Editing a minibinder against a bacterial DNA-deoxyinosine glycosylase

The target is a bacterial DNA-deoxyinosine glycosylase: MPKPPPTLSPEPSALSLGLPPILGPAPRVLLLGSMPGAESLRQQRYYAHPRNAFWPILCDWLGVPTSMPYAERCAALTAAGVAVWDVLASCHRPGSLDAAIRRSDAVANDLEGLLHRHVTLRQVACNGQTAAQLYERQRPQWPHAPRAATLPSTSPAHAAMSLQDKRRHWHEWLDGACPRPSVTPARQSS

The starting binder is a 65-residue minibinder: DRRFKELYDELLAASAKFTKLAAKKGKMSPEEQAIFKQMQQALISPDKKALEDAIRRAEAYLASQ

The two are predicted to dock like this:
Amino acid sequence: MPKPPPTLSPEPSALSLGLPPILGPAPRVLLLGSMPGAESLRQQRYYAHPRNAFWPILCDWLGVPTSMPYAERCAALTAAGVAVWDVLASCHRPGSLDAAIRRSDAVANDLEGLLHRHVTLRQVACNGQTAAQLYERQRPQWPHAPRAATLPSTSPAHAAMSLQDKRRHWHEWLDGACPRPSVTPARQSS
Amino acid sequence: DRRFKELYDELLAASAKFTKLAAKKGKMSPEEQAIFKQMQQALISPDKKALEDAIRRAEAYLASQ
């Protein structure tokens, strides 16, 4: 009996399937990436690369430590009215960079269905330019789809902007789009 | 609700196993595409029946592999 081939395809991670959304019962804002990076797919956790700024930025905004277990970080997001997904459901991408996404056979997530079923989602922001471009190509075909803000990419590949500057842009948008109740233990101060 | 949360988490676990397997294969058959779509629809829907059906279908597929 011949053995099965030892490798799946000539290029590792050629086919990528995205993650399910982080989603609670009453989301107010939707944060969209393009497609999870390789480490996020390996761990099945959003923004899992150790140098990705997403969790440092969002945990600081939420007032929780980044050392919190992943499931608890997700629960804190959903309790604050934040949902997380990606524009693409599947694509071929050698490597983990957005530039490597083969757009010719990329399949989008059912963002129209999500927005239709969750009418409380009034604000959308894209994590980086690739997600923004992908979202905008599809948005005009959807009734009630909001325009998306574009936030600086949290990817470590976006090294031109410091963590502090990324945090400032992200927090400014989140504060306006998803204001938290005034019971936060750590007060925001300028 | 605790029953929704338990079903949702079970479907997340099944989805993780399914997507790793499909990625290893390098493409999805029409059946795999239908299962993937059904799981996604159940995750964006607050319907316990949909969650249960998607879990059952995904687990049956995984067991057959």
């Amino acid at each position: 009996m011949p053995k099965p081939p030892p490798t799946l395809s000539p290029e590792p991670s050629a086919l990528s399937l995205g993650l399910p959304p982080i989603l609670g019962p009453a989301p107010r804002v939707l944060l969209l990436g393009s497609m999870p990076g390789a480490e996020s797919l390996r761990q099945q956790r959003y923004y899992a690369h150790p140098r990705n700024a997403f969790w440092p930025i969002l945990c600081d905004w939420l007032g929780v430590p980044t050392s919190m277990p992943y499931a608890e970080r997700c629960a804190a997001l959903t309790a604050a009215g934040v949902a997380v997904w990606d524009v693409l459901a599947s694509c071929h991408r050698p490597g983990s960079l957005d530039a490597a996404i083969r757009r010719s056979d990329a399949v989008a997530n059912d963002l129209e269905g999500l927005l239709h079923r969750h009418v409380t989602l009034r604000q959308v922001a894209c994590n980086g330019q690739t997600a923004a471009q992908l979202y905008e190509r599809q948005r005009p075909q959807w009734p009630h789809a909001p325009r998306a803000a574009t936030l600086p990419s949290t990817s470590p590949a976006h090294a031109a902007m410091s963590l502090q500057d990324k945090r400032r842009h992200w927090h400014e948008w989140l504060d306006g789009a998803c204001p938290r109740p005034s019971v936060t233990p750590a007060r925001q101060s300028s | 609700d605790r029953r929704f949360k338990e079903l949702y988490d079970e479907l997340l676990a099944a989805s993780a196993k399914f997507t790793k397997l499909a990625a290893k294969k390098g493409k999805m058959s029409p059946e795999e595409q239908a299962i993937f779509k059904q799981m996604q629809q159940a995750l964006i829907s607050p319907d316990k029946k949909a969650l249960e059906d998607a879990i059952r279908r995904a687990e049956a597929y995984l067991a057959s592999q």

All structures and effects on binding described here are computed predictions, not measurements.

The first step is A23L, in the binder's first helix, where Ala23 only grazes the target's Leu15 and Leu17. Does it improve or worsen predicted binding? Neither; it looks neutral, and the starting design stays. Leu23 settles against target Leu15, Ser16 and Leu17, and a few contacts shift elsewhere. There seems to be room for a larger side chain here, but little reward for filling it.

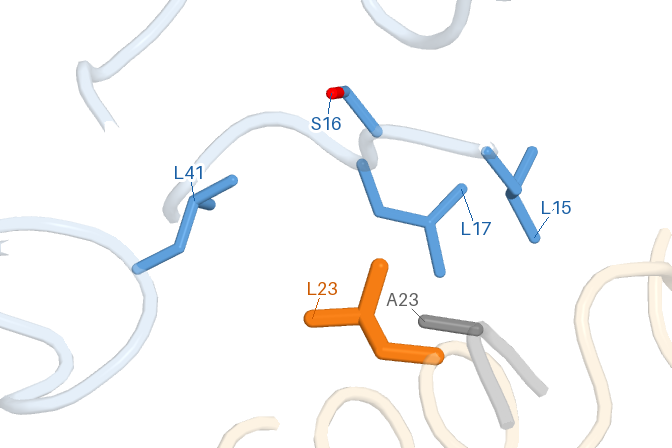
A23L beside target Leu15, Ser16, Leu17 and Leu41, with the old side chain in gray, the new one in orange and the target's residues in blue. In every panel, a dashed line is a polar contact in that particular model; only those that persist from model to model count as bonds in the text.

On the binder's second helix, Gln41 hydrogen-bonds to target Asp110 and Arg117. Does the Q41N variant outperform the best design so far? No, it is predicted to underperform, and it is dropped. Asn41 makes only faint contact with either partner. Asparagine has the same amide as glutamine on a chain one carbon shorter, so it probably cannot reach far enough to keep the bonds.

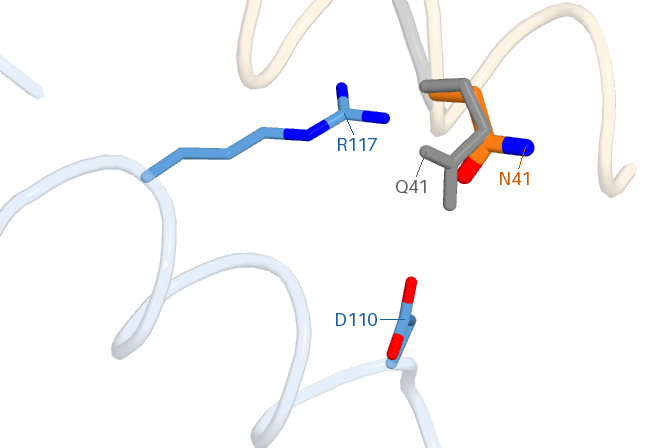
Q41N with target Asp110 and Arg117.

L12K+A22G changes two residues of the first helix: Leu12, which rests on target Pro20, and Ala22, which brushes target Leu15 and Leu17. Does the pair bring about stronger binding? No, predicted binding weakens, and neither edit is kept. Lys12 still lies against Pro20, while Gly22 retains just a trace of contact with Leu15. A charge may suit the nonpolar proline ring poorly, and glycine tends to loosen helices, so either edit could be responsible.

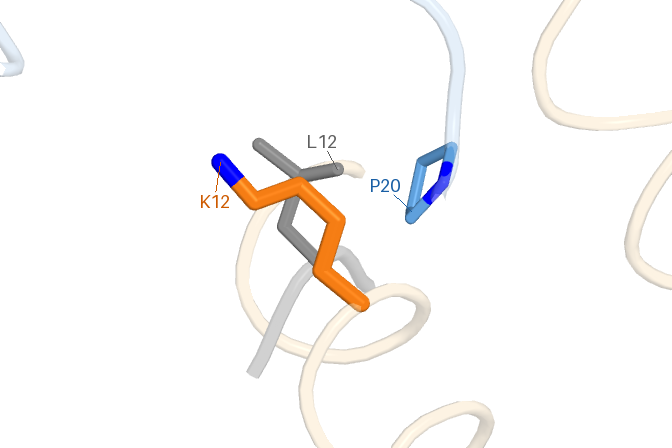
L12K with target Pro20.

Binder Tyr8, in the first helix, lightly touches target Pro21 and Leu23, and binder Gln41 still has its bonds to target Asp110 and Arg117. What is the binding outcome of Y8F+Q41R? A predicted reduction, so the pair is set aside. Neither new side chain holds a steady contact, and target Arg117 trades its packing with binder Ile44 for packing and a hydrogen bond with binder Ser45. Losing the glutamine's bonds is a plausible cause, as with Q41N, though Y8F may contribute. An arginine might complement Asp110, but it could also be repelled by Arg117.

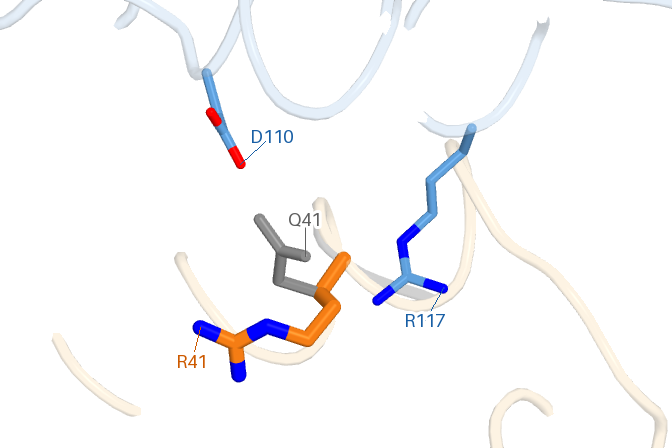
Q41R with target Asp110 and Arg117.

Further along the first helix, Thr19 sits against target Leu17, and Lys20 donates a hydrogen bond to the backbone of target Arg42. Does T19M+K20L reduce binding? Yes, the predicted loss is large, and the edits are discarded. Met19 merely skims target Gly18, Pro20 and Gln44, and Leu20 hardly reaches target Leu41. A leucine side chain cannot replace the lysine's hydrogen bond, and giving up that bond along with the Leu17 contact probably accounts for the drop.

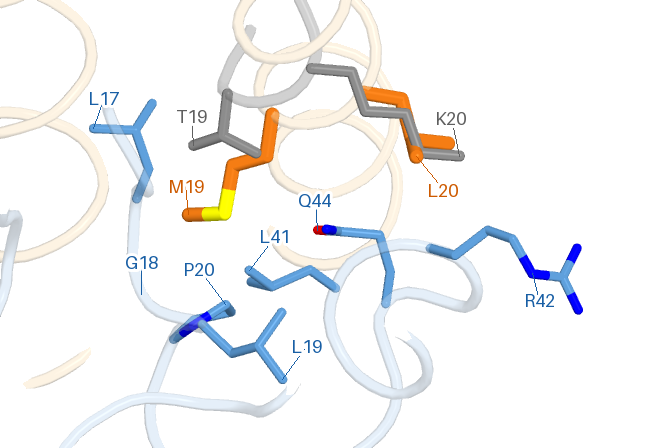
T19M+K20L with target Leu17, Gly18, Leu19, Pro20, Leu41, Arg42 and Gln44.

Lys27, in the loop between the binder's helices, has only a glancing contact with target Leu15. Would K27R leave the binder binding any differently? No, essentially no differently in the prediction, so lysine stays. Arg27 meets Leu15 just as lightly, and binder Ser45 picks up a contact with target Arg117. Exchanging one long, positive side chain for another at the rim of the interface seems to matter little.

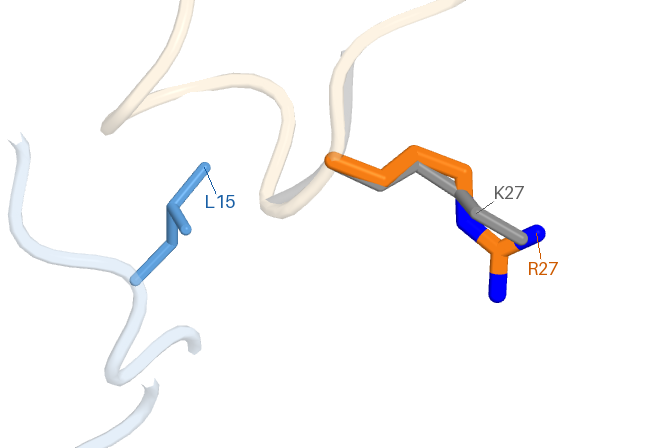
K27R with target Leu15.

Ile44, on the second helix, nestles among target Leu23, Trp85, Leu114 and Arg117, while its backbone hydrogen-bonds to target His118. Does I44Y improve or worsen binding? It worsens predicted binding greatly and is not kept. The variant cannot be placed on the target with confidence, so there are no new contacts to interpret. The likely explanation is that this mostly hydrophobic pocket fits isoleucine but cannot take a bulky ring with a polar tip.

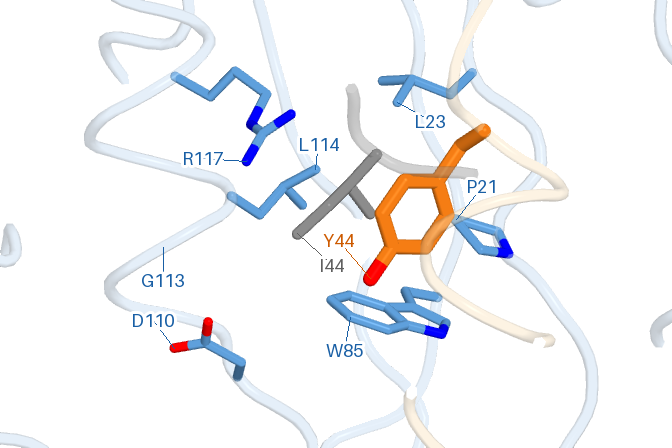
I44Y with target Pro21, Leu23, Trp85, Asp110, Gly113, Leu114 and Arg117.

Y8W+P46K replaces binder Tyr8, with its light touch on target Pro21 and Leu23, and binder Pro46, which lies in the loop after the second helix and has no lasting target contact. Does this variant outperform the best design so far? Yes, it is predicted to, and both edits are carried forward. Trp8 lies against target Leu23. Lys46 hydrogen-bonds to that leucine's backbone and packs against both Leu23 and target His118, while binder Leu43 gains a contact with target Pro21. The broader ring and the long lysine appear to engage a patch that was underused, but the step cannot show how the credit divides.

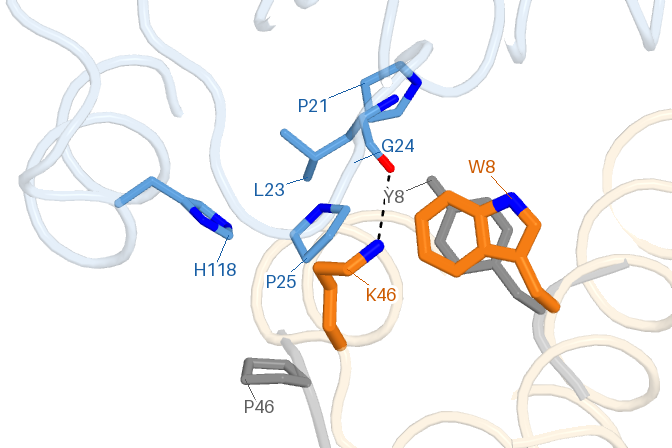
Y8W+P46K with target Pro21, Leu23, Gly24, Pro25 and His118.

Ser15, in the middle of the binder's first helix, just reaches target Pro20. Does S15K bring about stronger binding than the best design so far? No, predicted binding weakens sharply, and serine stays. No reliable bound arrangement emerges, so contacts cannot explain the result. One possibility is that the helix runs too close to the target here to admit a long, charged side chain.

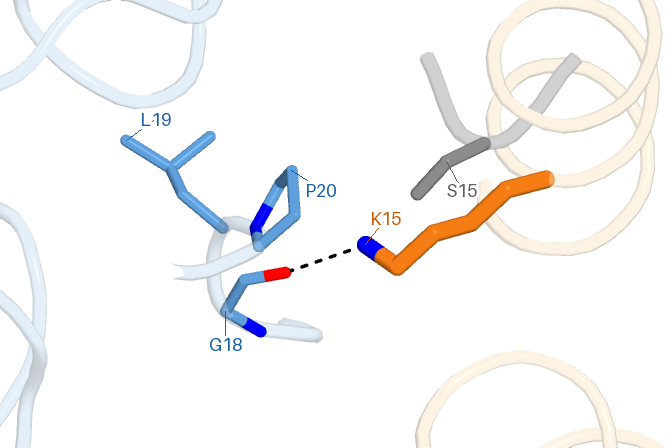
S15K with target Gly18, Leu19 and Pro20.

Binder Ala23 now grazes target Ser13 and Leu15, while Phe36, on the second helix, presses against target Leu17 and Ala89. What does A23V+F36I do to binding? It brings a large predicted reduction, and the pair is dropped. The binder's position on the target becomes uncertain. Since position 23 tolerates leucine in the first step, suspicion falls on the loss of the aromatic ring. Still, valine is less suited to a helix than leucine, so A23V cannot be cleared.

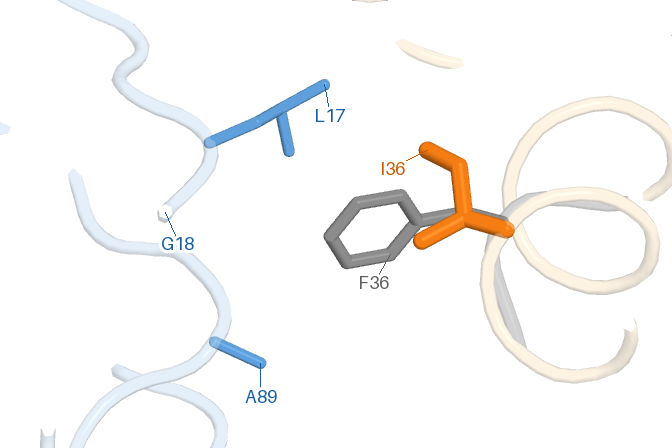
F36I, laid onto the earlier design's pose, with target Leu17, Gly18 and Ala89.

T19M+A22M returns to the first helix, where Thr19 leans on target Leu17 and Ala22 has slight contact with target Leu15 and Leu17. Does it reduce binding? Yes, predicted binding falls, and neither edit is kept. Both methionines pack against Leu17, and Met19 also meets target Leu19 and Gln44. However, binder Ala16 loses its contact with Gln44, and binder Lys46 loses its packing and hydrogen bond with target Leu23. The added bulk may shift the whole binder, gaining local contacts at the expense of others.

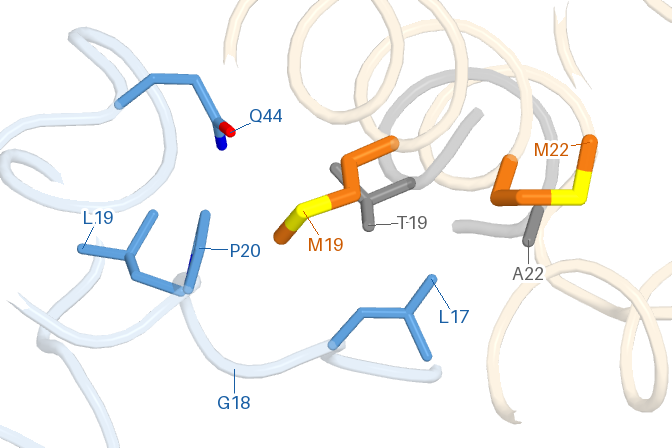
T19M+A22M with target Leu17, Gly18, Leu19, Pro20 and Gln44.

F36A edits only binder Phe36, the ring lying on target Leu17 and Ala89. Would the binder bind any differently? Yes, it is predicted to bind far more weakly, so phenylalanine stays. Ala36 has no stable contact with the target, and binder Ile44 loses a contact with target Gly113. As a single edit, this is more direct evidence that the side chain matters, probably because it covers a hydrophobic surface that a methyl group cannot reach.

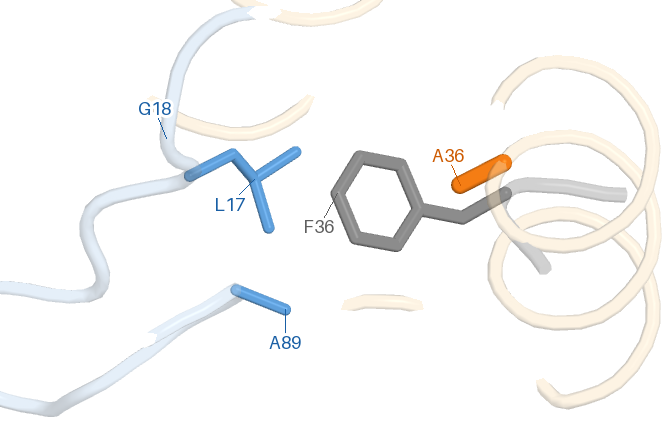
F36A with target Leu17, Gly18 and Ala89.

Binder Trp8 rests against target Leu23. Does W8E improve or worsen binding? It makes predicted binding much worse and is discarded. The modelled complex is too uncertain to read contacts from, but a negative charge is probably a poor substitute for a broad ring beside a leucine. This argues against glutamate here, without telling us how much tryptophan gains over the original tyrosine.

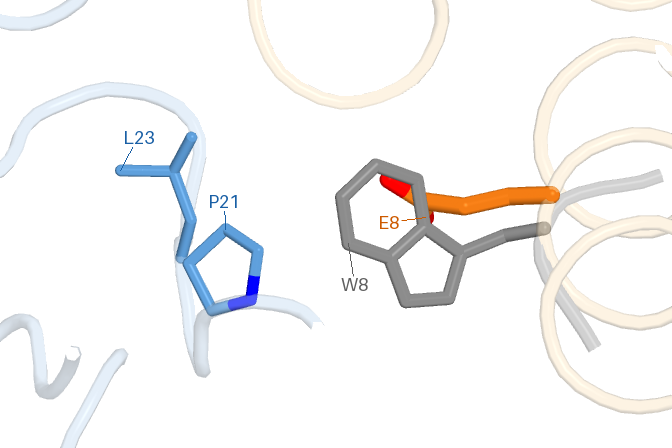
W8E with target Pro21 and Leu23.

Met28, in the binder's connecting loop, contacts target Leu17, as does binder Phe36, which also covers target Ala89. Does M28G+F36Y outperform the best design so far? No, it is predicted to underperform by a wide margin, and it is set aside. Gly28 only brushes target Leu15. Tyr36 keeps the ring's contacts and adds packing with target Gly18 and a hydrogen bond to its backbone. Binder Gln33, Gln40 and Gln41 also gain contacts, though binder Lys46 loses its bond to target Leu23. Removing the methionine and loosening the loop may outweigh the gains, or the tyrosine's hydroxyl may be costly to bury; the two are not separated here.

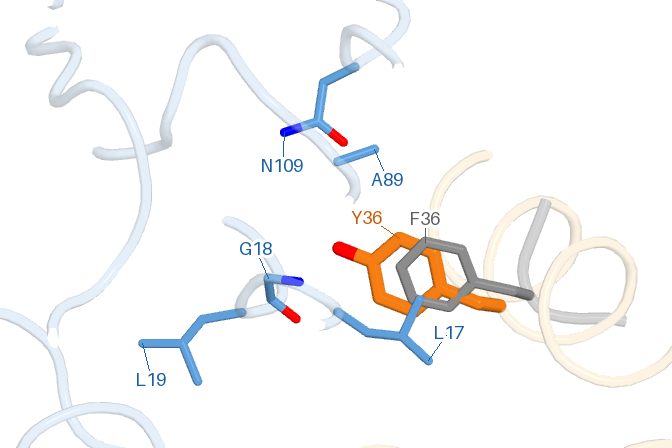
F36Y with target Leu17, Gly18, Leu19, Ala89 and Asn109.

Leu43, on the second helix, lies across target Pro20 and Pro21. Does L43F bring about stronger binding than the best design so far? Yes, stronger binding is predicted, and the edit is kept. Phe43 touches the same prolines, so a change of partners does not explain the gain. Aromatic rings often stack well against proline, and the flat face may simply fit this surface better.

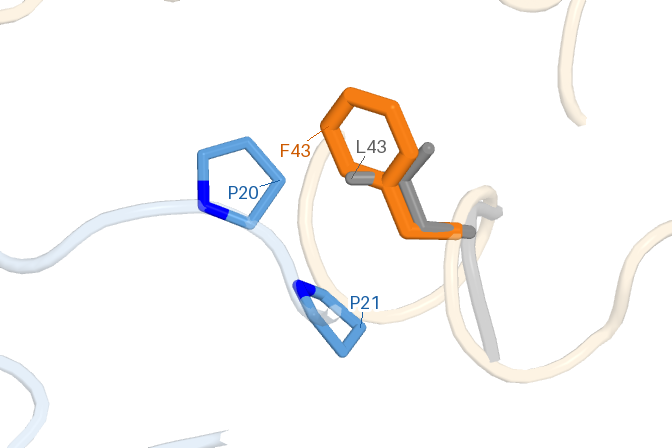
L43F with target Pro20 and Pro21.

The best design overall carries Y8W+L43F+P46K. It has a confidently modelled interface and is predicted to bind far better than the start.

Its sequence is: DRRFKELWDELLAASAKFTKLAAKKGKMSPEEQAIFKQMQQAFISKDKKALEDAIRRAEAYLASQ

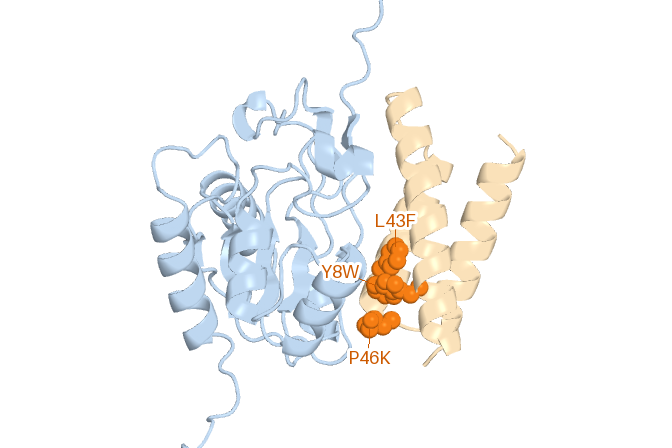
The whole final complex, with the target in pale blue, the binder in pale orange and the side chains changed by Y8W+L43F+P46K as orange spheres.

The predictions favor a binder that covers the target's stretch from Leu17 to Leu23 with well-fitted, largely nonpolar side chains. Binder Phe36 lies on Leu17, joined by Thr19 and Met28, although those two are never edited alone. Binder Leu12 rests on target Pro20, and phenylalanine is preferred to leucine at binder position 43, over Pro20 and Pro21. Around target Leu23, the favored combination is tryptophan at binder position 8 and lysine at 46. Nearby, binder position 44 suits a compact hydrophobic residue, isoleucine, in the pocket by target Trp85 and Leu114.

Around this core, the predictions favor keeping polar side chains with enough reach to form hydrogen bonds: binder Gln41 to target Asp110, and binder Lys20 to the backbone of target Arg42. Binder Gln40 also bonds to target Asn109, though its contribution is untested. The predictions argue against lysine at binder position 15, glutamate at 8, tyrosine at 44, a shorter amide at 41 and removal of the ring at 36. Both variants that introduce glycine also lose ground, each alongside another edit. Leucine at 23 and arginine at 27 are tolerated without benefit, and added contacts alone are no guarantee of stronger predicted binding.